# Fitting an antibody to a helical face of a bacterial plasmid stabilization protein

How does one binding surface satisfy acids, bases and exposed hydrophobic side chains all at once? That was the problem posed by this largely helical site on a bacterial plasmid stabilization protein. Covering nonpolar groups generally pays, but taking water from nearby charges is costly unless they find partners.

Here was the target: MQLEILESARDDLSTGFEFYARKEPWLGPYFLETVFSAIESLKLHAGAHRKVYGYHRALTDRFPYAIYYSYEPPRVRIRAVVDCRRDPSWISAHLRG

And here was the starting antibody Fv: VH: QVQLQESGPGLVKPSETLSLTCTVSGFSLNVDFSHWVRQAPGKGLEWLGVISRRGRTHYNTPFTSRLTISVDTSKNQFSLKLSSVTAADTAVYYCARMDIIFEFHWGQGTLVTVSS VL: EIVLTQSPDFQSVTPKEKVTITCRASQSVGKYLHWYQQKPDQSPKLLIKHASTLLSGIPSRFSGSGSGTDFTLTINSLEAEDAATYYCQQIYSYPYTFGQGTKLEIK

Predicted starting complex, target first:
Amino acid sequence: MQLEILESARDDLSTGFEFYARKEPWLGPYFLETVFSAIESLKLHAGAHRKVYGYHRALTDRFPYAIYYSYEPPRVRIRAVVDCRRDPSWISAHLRG
Amino acid sequence: QVQLQESGPGLVKPSETLSLTCTVSGFSLNVDFSHWVRQAPGKGLEWLGVISRRGRTHYNTPFTSRLTISVDTSKNQFSLKLSSVTAADTAVYYCARMDIIFEFHWGQGTLVTVSS
Amino acid sequence: EIVLTQSPDFQSVTPKEKVTITCRASQSVGKYLHWYQQKPDQSPKLLIKHASTLLSGIPSRFSGSGSGTDFTLTINSLEAEDAATYYCQQIYSYPYTFGQGTKLEIK
């Protein structure tokens, strides 16, 4: 399986890291560990997650964040990593462009 | 595999500005947190600062007035400028990029000598 | 800023012996501490991340332990190629400071 983190998802990861690090310094690293754990699960579960807004959506464990990805075997492309609590119209617009 | 390469002048005169660029190539599972670290000859590693993909910076305290780190995501490059240099700024300068699993990928380092 | 103090600064060691290097942080860094090996004229090489996780390709004679403020790098059965300077680095909060280094030489 080939994992690719698209530029939009890289932006999201930076934003999430900085957001949580401002709350408590250790939450930045912890946020990234949690996201990576969810990405690692795609080695076993890619393509099994329900599609939302045209992308498969995997939930993170300890944070209110979702990973939106596309699966075209053997490739998994991480499209976005976003706060699930954001307005649905914001999320759908974010995934479009 | 991610590859990093430092570039810039190896000799800088005192009081001038040290300027380096790091070019990053290859795709990996990385977060675009770009770091500069230096090592004076015979001394230990000294963290200088970091820039996020969106341009947000954090500098080590001794350098806050002299250090500027910038990023150009379209060229996959980031840079360092250190103003008003002295002989104490002579060091090997490393660029590094931290990936999503907290592993740092290091350049080979470039020696910058501050001398008349 | 978080200060990391390594001990010892220098150690001359006989091959096949066990080596222990310590790193003490001025405040808790949880598990967010890395260990590096650096040989002359080379960039640092990450050995252990997050206190105890050995990186792929690193010999199993290397191990790390600790959390909070007290951390240990252990080399079980030292080999000649392990002669190097070792650094700890905390990645808990900016600035991501390093310890002063521990130089190991082979007798």
């Amino acid at each position: 399986m080939q994992l690719e983190i698209l530029e939009s998802a890289r932006d999201d990861l930076s934003t999430g890291f900085e957001f949580y690090a401002r709350k408590e310094p250790w939450l930045g690293p912890y946020f990234l560990e949690t996201v990576f754990s969810a990405i690692e699960s795609l080695k076993l579960h890619a393509g099994a997650h329900r599609k939302v807004y045209g992308y498969h959506r995997a939930l993170t464990d300890r944070f209110p964040y979702a990973i939106y990805y596309s699966y075209e075997p053997p490739r998994v492309r991480i499209r976005a990593v976003v706060d699930c609590r954001r307005d649905p119209s914001w999320i759908s617009a974010h995934l479009r462009g | 595999q991610v590859q990093l390469q430092e570039s810039g002048p190896g000799l800088v005169k005192p009081s001038e500005t040290l300027s380096l660029t790091c070019t990053v190539s290859g795709f990996s599972l990385n977060v675009d947190f770009s770091h500069w670290v230096r090592q004076a000859p015979g001394k230990g590693l000294e963290w200088l600062g970091v820039i996020s993909r969106r341009g947000r910076t954090h500098y080590n305290t001794p350098f806050t007035s002299r250090l500027t780190i910038s990023v150009d995501t379209s060229k996959n490059q980031f840079s360092l400028k250190l103003s008003s240099v002295t002989a104490a700024d002579t060091a090997v300068y490393y660029c590094a990029r931290m990936d999503i699993i907290f592993e740092f990928h290091w350049g080979q380092g470039t020696l910058v000598t501050v001398s008349s | 800023e978080i200060v990391l103090t390594q001990s010892p600064d220098f150690q001359s060691v006989t091959p096949k012996e066990k080596v222990t290097i310590t790193c003490r942080a001025s405040q808790s860094v949880g598990k967010y501490l890395h260990w590096y090996q650096q040989k002359p004229d080379q960039s640092p090489k990450l050995l252990i991340k997050h206190a105890s996780t050995l990186l792929s390709g690193i010999p199993s004679r290397f191990s790390g332990s600790g959390s909070g403020t007290d951390f240990t790098l252990t080399i079980n059965s030292l080999e000649a190629e392990d002669a190097a300077t070792y650094y700890c680095q905390q990645i808990y909060s900016y600035p991501y400071t390093f310890g002063q280094g521990t130089k190991l030489e082979i007798k």

Nobody measured binding, so every structure and outcome you will meet was a computed prediction. Antibody residues are labelled heavy or light and numbered sequentially along each chain. Each variant was built on, and compared with, the best design so far, the current lead.

## 1. Heavy position 32

We began with D to P at heavy position 32, where the aspartate formed a salt bridge with target R10. The computed verdict: this seemed to hurt binding badly. No reliable pose emerged, but proline removed the charge and may also have distorted the loop.

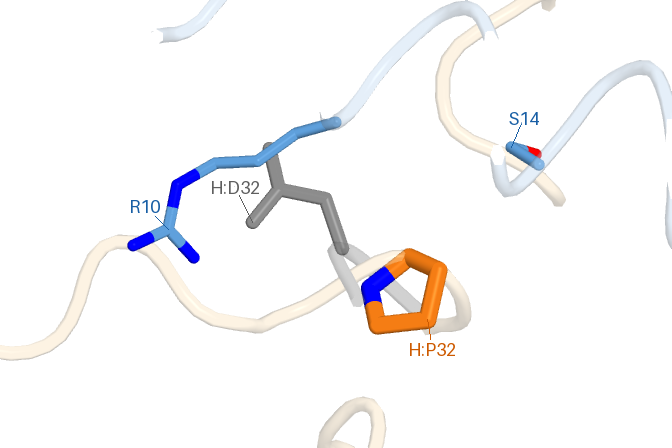
Heavy D to P at position 32 near target R10 and S14, with the old side chain gray, the new one orange and target residues blue. Throughout, dashed lines are the polar contacts of just the one model drawn; the description keeps to bonds found in a majority of the models.

## 2. Heavy positions 32 and 101, light position 94

This variant combined D to F at heavy position 32, I to F at heavy position 101 and Y to R at light position 94. The originals contacted target R10, F36 and F17, respectively. It was expected to bind far less tightly than the current lead. Without a trustworthy pose, the blame could not be divided.

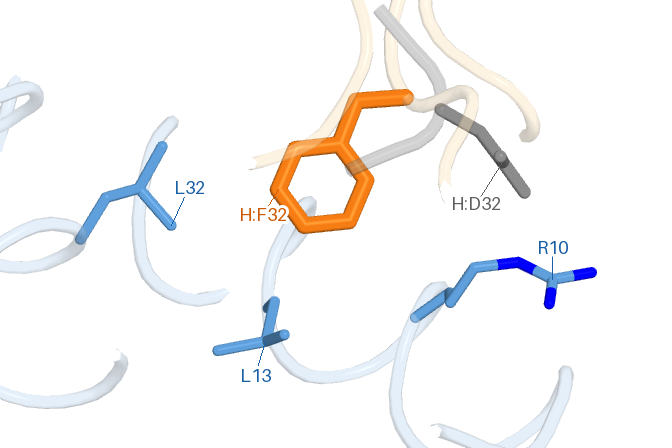
Heavy D to F at position 32, with target R10, L13 and L32.

## 3. Heavy position 53

Next came R to S at heavy position 53. The arginine lay against target R10 and formed salt bridges with target E7 and D11. Were this edit adopted, the prediction ran, the target would be held far more weakly. The complex was uncertain, but a short, neutral serine presumably could not span both acids.

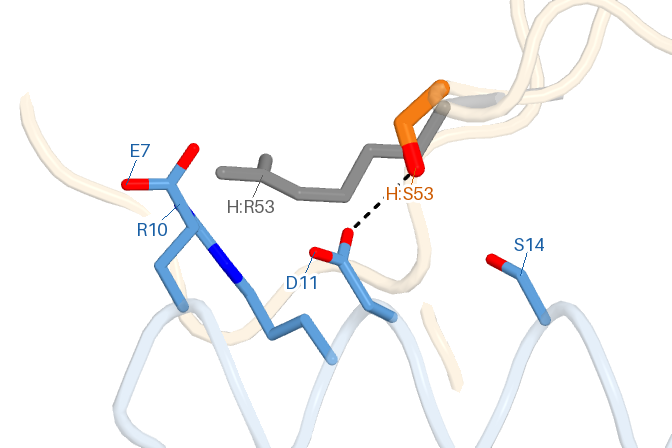
Heavy R to S at position 53, with target E7, R10 and D11.

## 4. Heavy position 53

The same bridging arginine underwent another edit, R to N at heavy position 53. In silico, affinity fell sharply. Again no dependable pose formed, suggesting that a polar amide could not replace arginine's charge and reach.

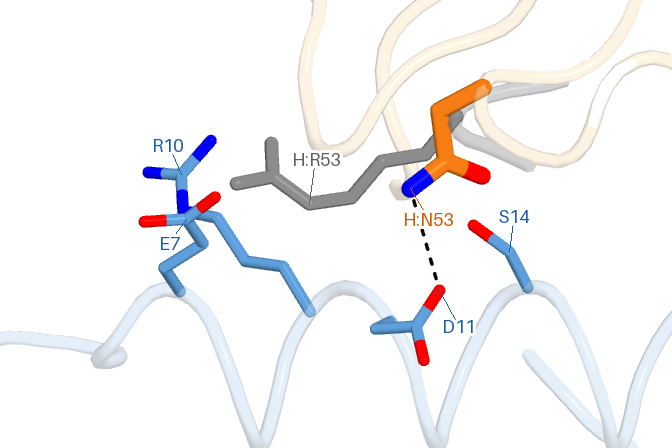
Heavy R to N at position 53, with target E7, R10 and D11.

## 5. Heavy position 54

Next door, R to H at heavy position 54 replaced a hydrogen-bond partner of target T15. According to the structural model, binding was essentially unaffected, and the current lead stayed. Histidine rested against target D11 and S14 and hydrogen-bonded to the D11 backbone, while heavy R53 lost its packing against target E7. Gains and losses plausibly cancelled.

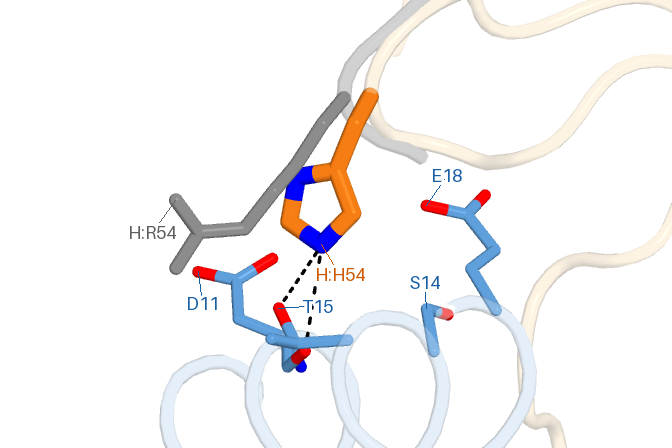
Heavy R to H at position 54, with target D11, S14 and T15.

## 6. Light position 32

Now consider Y to F at light position 32, where tyrosine covered target P29 and hydrogen-bonded to target E33. The prediction here was that binding suffered greatly. Phenylalanine touched target P29 and Y30, but the hydrogen bond was gone, and heavy R53 lost some packing. The hydroxyl probably mattered as a partner for the acid.

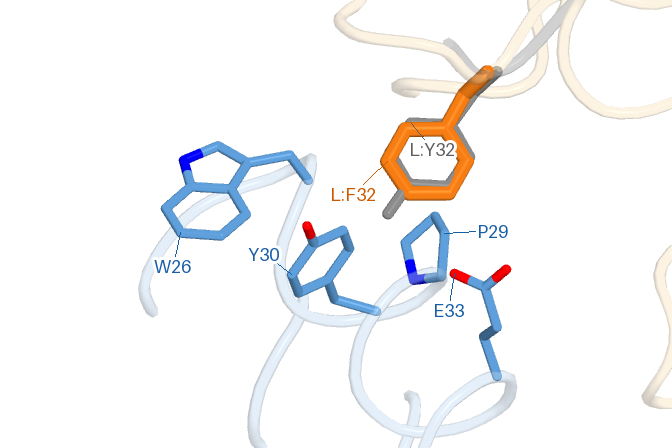
Light Y to F at position 32, with target P29, Y30 and E33.

## 7. Heavy positions 54 and 101, light position 93

Three edits came together: R to L at heavy position 54, I to S at heavy position 101 and S to A at light position 93. The old residues met target T15, F36 and P25, respectively. This variant was predicted to bind more tightly, and it became the current lead.

Leucine settled against target D11 and S14, and the other two kept their partners. Heavy I100 also reached target V35, though heavy F33 left target S14. Better overall packing may have helped, but no single edit could claim the credit.

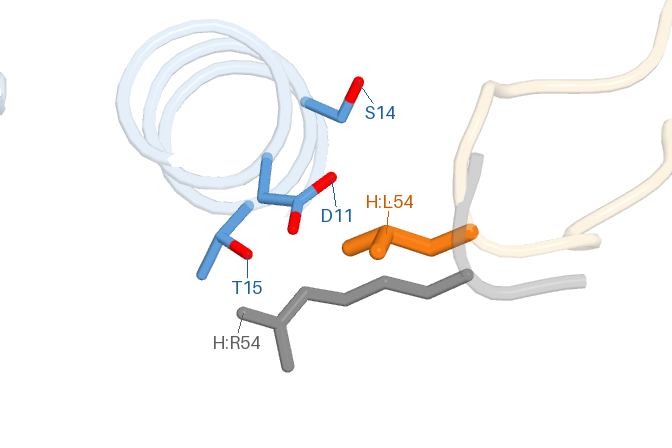
Heavy R to L at position 54, with target D11, S14 and T15.

## 8. Heavy position 102

With F to L at heavy position 102, we replaced a ring lying across target P29, L32 and E33. With this edit adopted, the target was expected to be held more tightly, so it was carried forward. Leucine kept only the two nonpolar partners, while heavy V31 met target L13 and light Y92 gained a backbone hydrogen bond with target W26. The smaller side chain perhaps let neighbouring loops seat better.

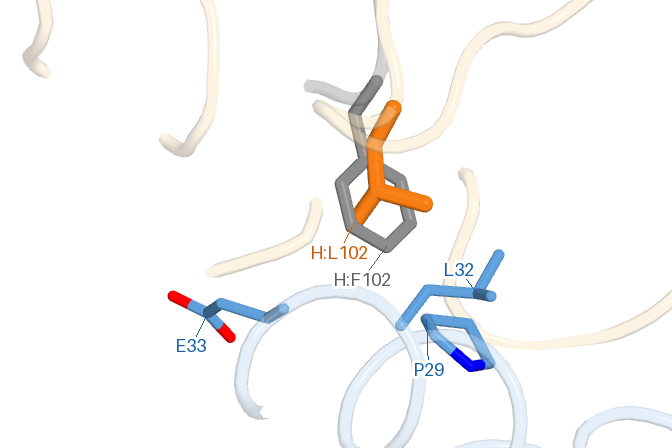
Heavy F to L at position 102, with target P29, L32 and E33.

## 9. Heavy position 54

Then came L to Y at heavy position 54, where leucine touched target D11 and S14. In silico, this lowered affinity. Tyrosine hydrogen-bonded to target T15 and the D11 backbone but lost S14. Those bonds may not have repaid the cost of shedding water and fitting a larger ring.

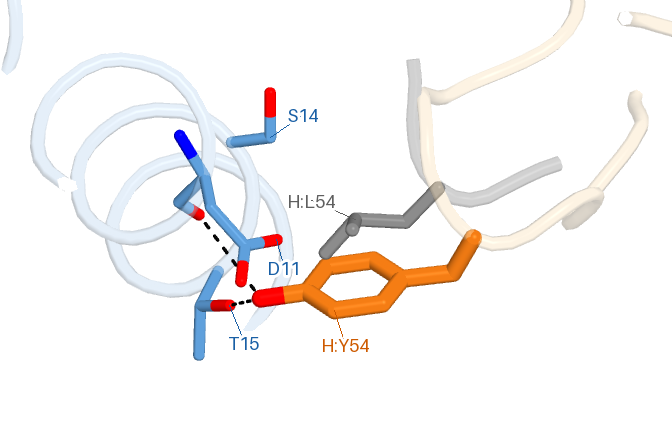
Heavy L to Y at position 54, with target D11, S14 and T15.

## 10. Heavy positions 28, 29 and 53

The heavy chain took S to G at position 28, L to E at position 29 and R to E at position 53. Serine had grazed target R10, leucine had covered target L3 and F36, and arginine had bridged target E7 and D11. According to the model, binding decreased steeply.

Heavy G28 and E29 made no lasting contact, and heavy E53 sat near target D11. Repulsion between those acids was a likely contributor, alongside the lost salt bridges and packing.

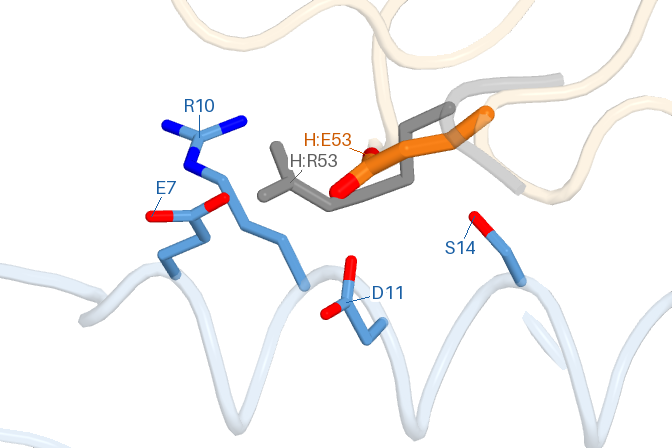
Heavy R to E at position 53, with target E7, R10 and D11.

## 11. Heavy position 100

Take I to E at heavy position 100, where isoleucine nestled among target L13, V35 and F36. The computed verdict: it seemed to damage binding severely. Glutamate retained only F36, and heavy S101 and L102 each lost packing. This hydrophobic patch probably offered nothing to compensate a charge.

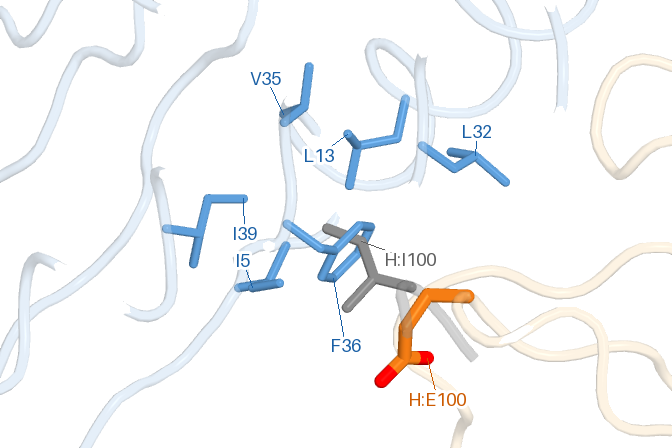
Heavy I to E at position 100, with target L13, V35 and F36.

## 12. Heavy position 58

The edit H to A at heavy position 58 replaced a histidine hydrogen-bonded to target E18. The variant was expected to bind about as well as the current lead, which stayed. Alanine made no persistent contact, so water may have served that acid equally well.

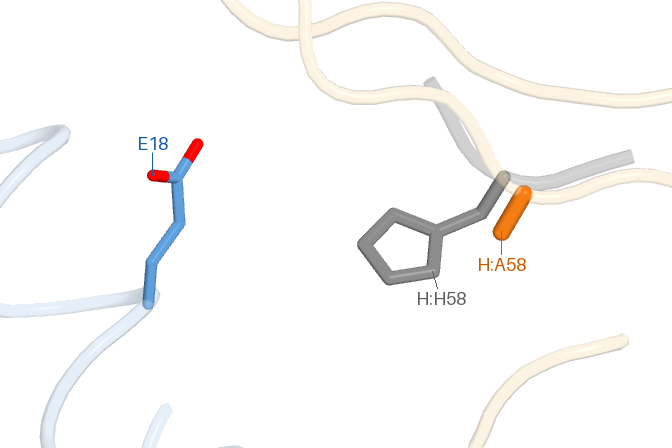
Heavy H to A at position 58, with target E18.

## 13. Heavy positions 32, 53 and 54

Here the heavy chain received D to Y at position 32, R to H at position 53 and L to R at position 54. The first two had supplied salt bridges to target R10, E7 and D11, and leucine had touched target D11 and S14. Were these adopted, the predicted hold would be far weaker. No credible pose remained to inspect, though lost charge pairing was a reasonable suspect.

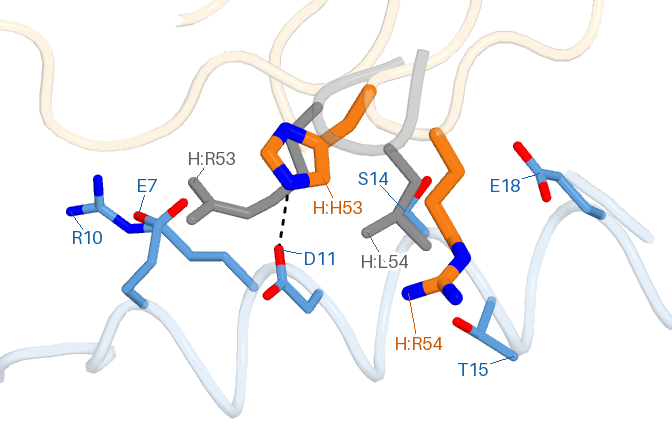
Heavy R to H at position 53 and L to R at position 54, with target E7, D11 and S14.

## 14. Light position 92

For Y to F at light position 92, the partner was target W26, engaged through packing and a backbone hydrogen bond. In silico, affinity hardly changed, and the edit was not kept. Both contacts survived, apparently because neither needed the hydroxyl, unlike the hydrogen bond at light position 32.

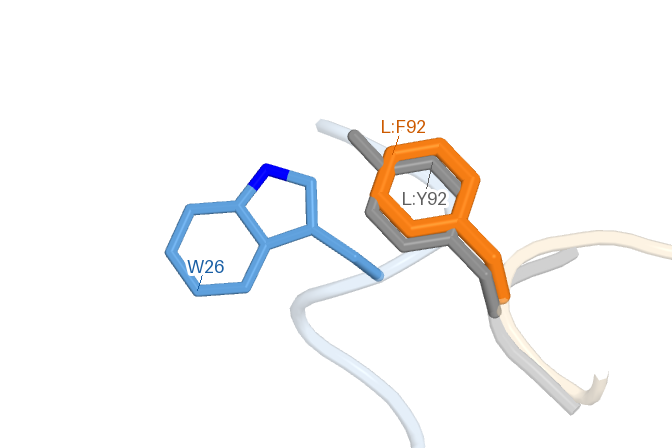
Light Y to F at position 92, with target W26.

## 15. Heavy position 101, light positions 32 and 91

This variant joined S to M at heavy position 101, Y to H at light position 32 and I to V at light position 91. Serine had touched target F36, tyrosine had engaged target P29 and E33, and isoleucine had brushed P29. According to the model, binding decreased greatly.

Methionine and valine kept those contacts, but histidine only skimmed target E33, and light Y92 lost its backbone bond. The result fitted a need for light Y32 without isolating it.

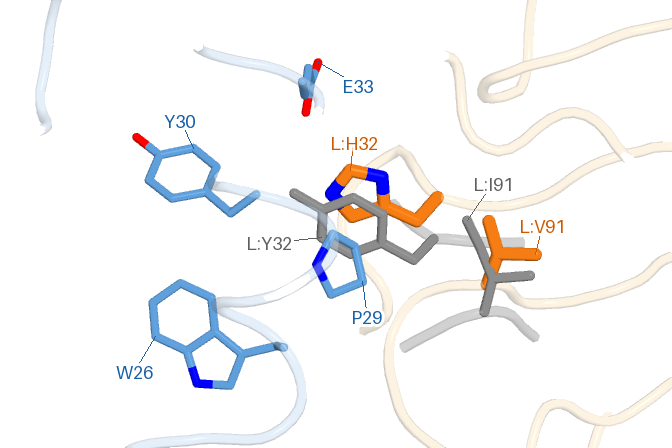
Light Y to H at position 32 and I to V at position 91, with target W26, P29 and E33.

## 16. Heavy position 30

With N to D at heavy position 30, we changed an amide that scarcely reached target R10. The prediction was that this helped binding, and the variant became the current lead. Aspartate formed a salt bridge and a backbone hydrogen bond with that arginine. A second acid beside heavy D32 probably complemented the positive charge more fully.

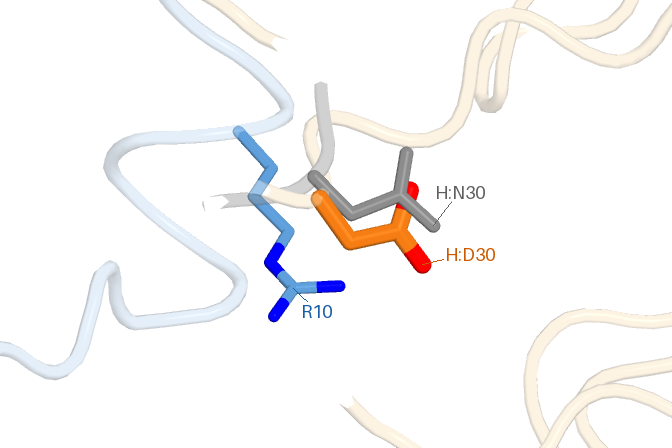
Heavy N to D at position 30, with target R10.

## 17. Heavy position 56

Now take R to S at heavy position 56, where arginine lay against target E18 but also near positively charged target R22. This variant was predicted to match the current lead and was not retained. Serine still touched target E18, while light H50 lost target E33. Any relief from repulsion was perhaps small or offset.

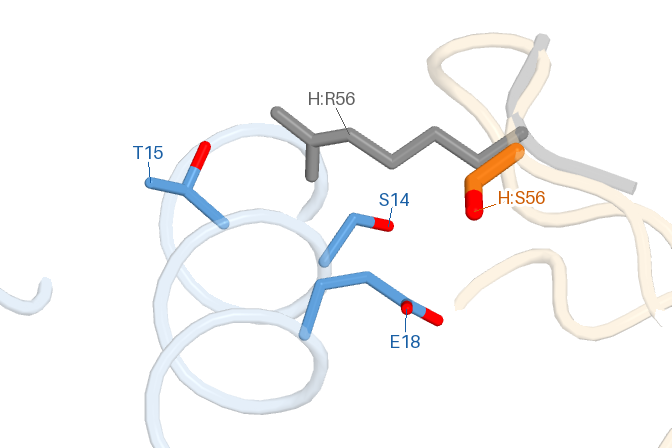
Heavy R to S at position 56, with target S14, T15 and E18.

## 18. Heavy positions 32 and 98, light position 50

The edits were D to K at heavy position 32, M to F at heavy position 98 and H to Y at light position 50. Aspartate had paired with target R10, methionine had grazed target F17 and L32, and histidine had touched target E33. Were these adopted, the modelled grip would weaken.

Lysine bridged to target E7 and D11, phenylalanine leaned on target F17, and tyrosine kept target E33. However, target R10 lost its salt bridges to both heavy positions 30 and 32, which may have outweighed the gains.

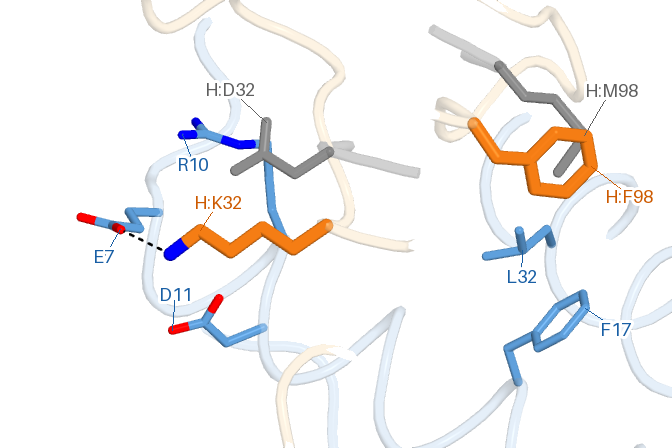
Heavy D to K at position 32 and M to F at position 98, with target E7, R10, D11 and F17.

## What the predictions favored

The best design was variant 16, predicted to bind far better than the start. It carried heavy D30, L54, S101 and L102, together with light A93.

Its sequence was: VH: QVQLQESGPGLVKPSETLSLTCTVSGFSLDVDFSHWVRQAPGKGLEWLGVISRLGRTHYNTPFTSRLTISVDTSKNQFSLKLSSVTAADTAVYYCARMDISLEFHWGQGTLVTVSS VL: EIVLTQSPDFQSVTPKEKVTITCRASQSVGKYLHWYQQKPDQSPKLLIKHASTLLSGIPSRFSGSGSGTDFTLTINSLEAEDAATYYCQQIYAYPYTFGQGTKLEIK

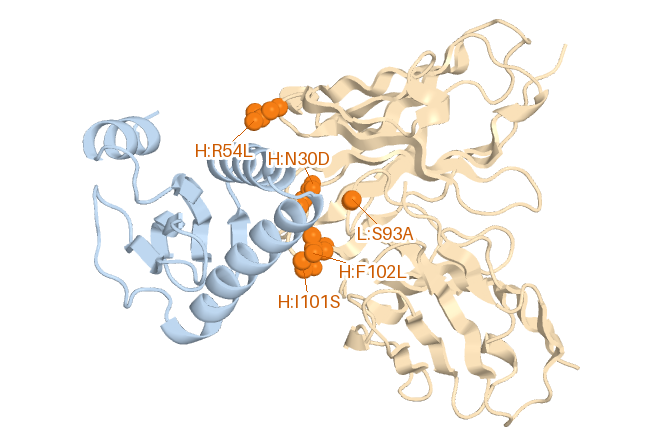
The whole final complex, with the target pale blue, the binder pale orange and side chains differing from the start as orange spheres.

So what did this target want? First, the predictions favored matched polar partners: acids at heavy positions 30 and 32 for target R10, arginine at heavy position 53 for target E7 and D11, and tyrosine at light position 32 for target E33.

Second, they favored moderately sized hydrophobic side chains: heavy I100 against target L13, V35 and F36, heavy L102 against target P29 and L32, and leucine over tyrosine at heavy position 54. Either tyrosine or phenylalanine served at light position 92, and heavy positions 56 and 58 tolerated small residues.

The things to avoid were replacing heavy D32 or R53, putting an acid at heavy position 100, and removing the hydroxyl of light Y32. Extra hydrogen bonds alone did not guarantee tighter predicted binding.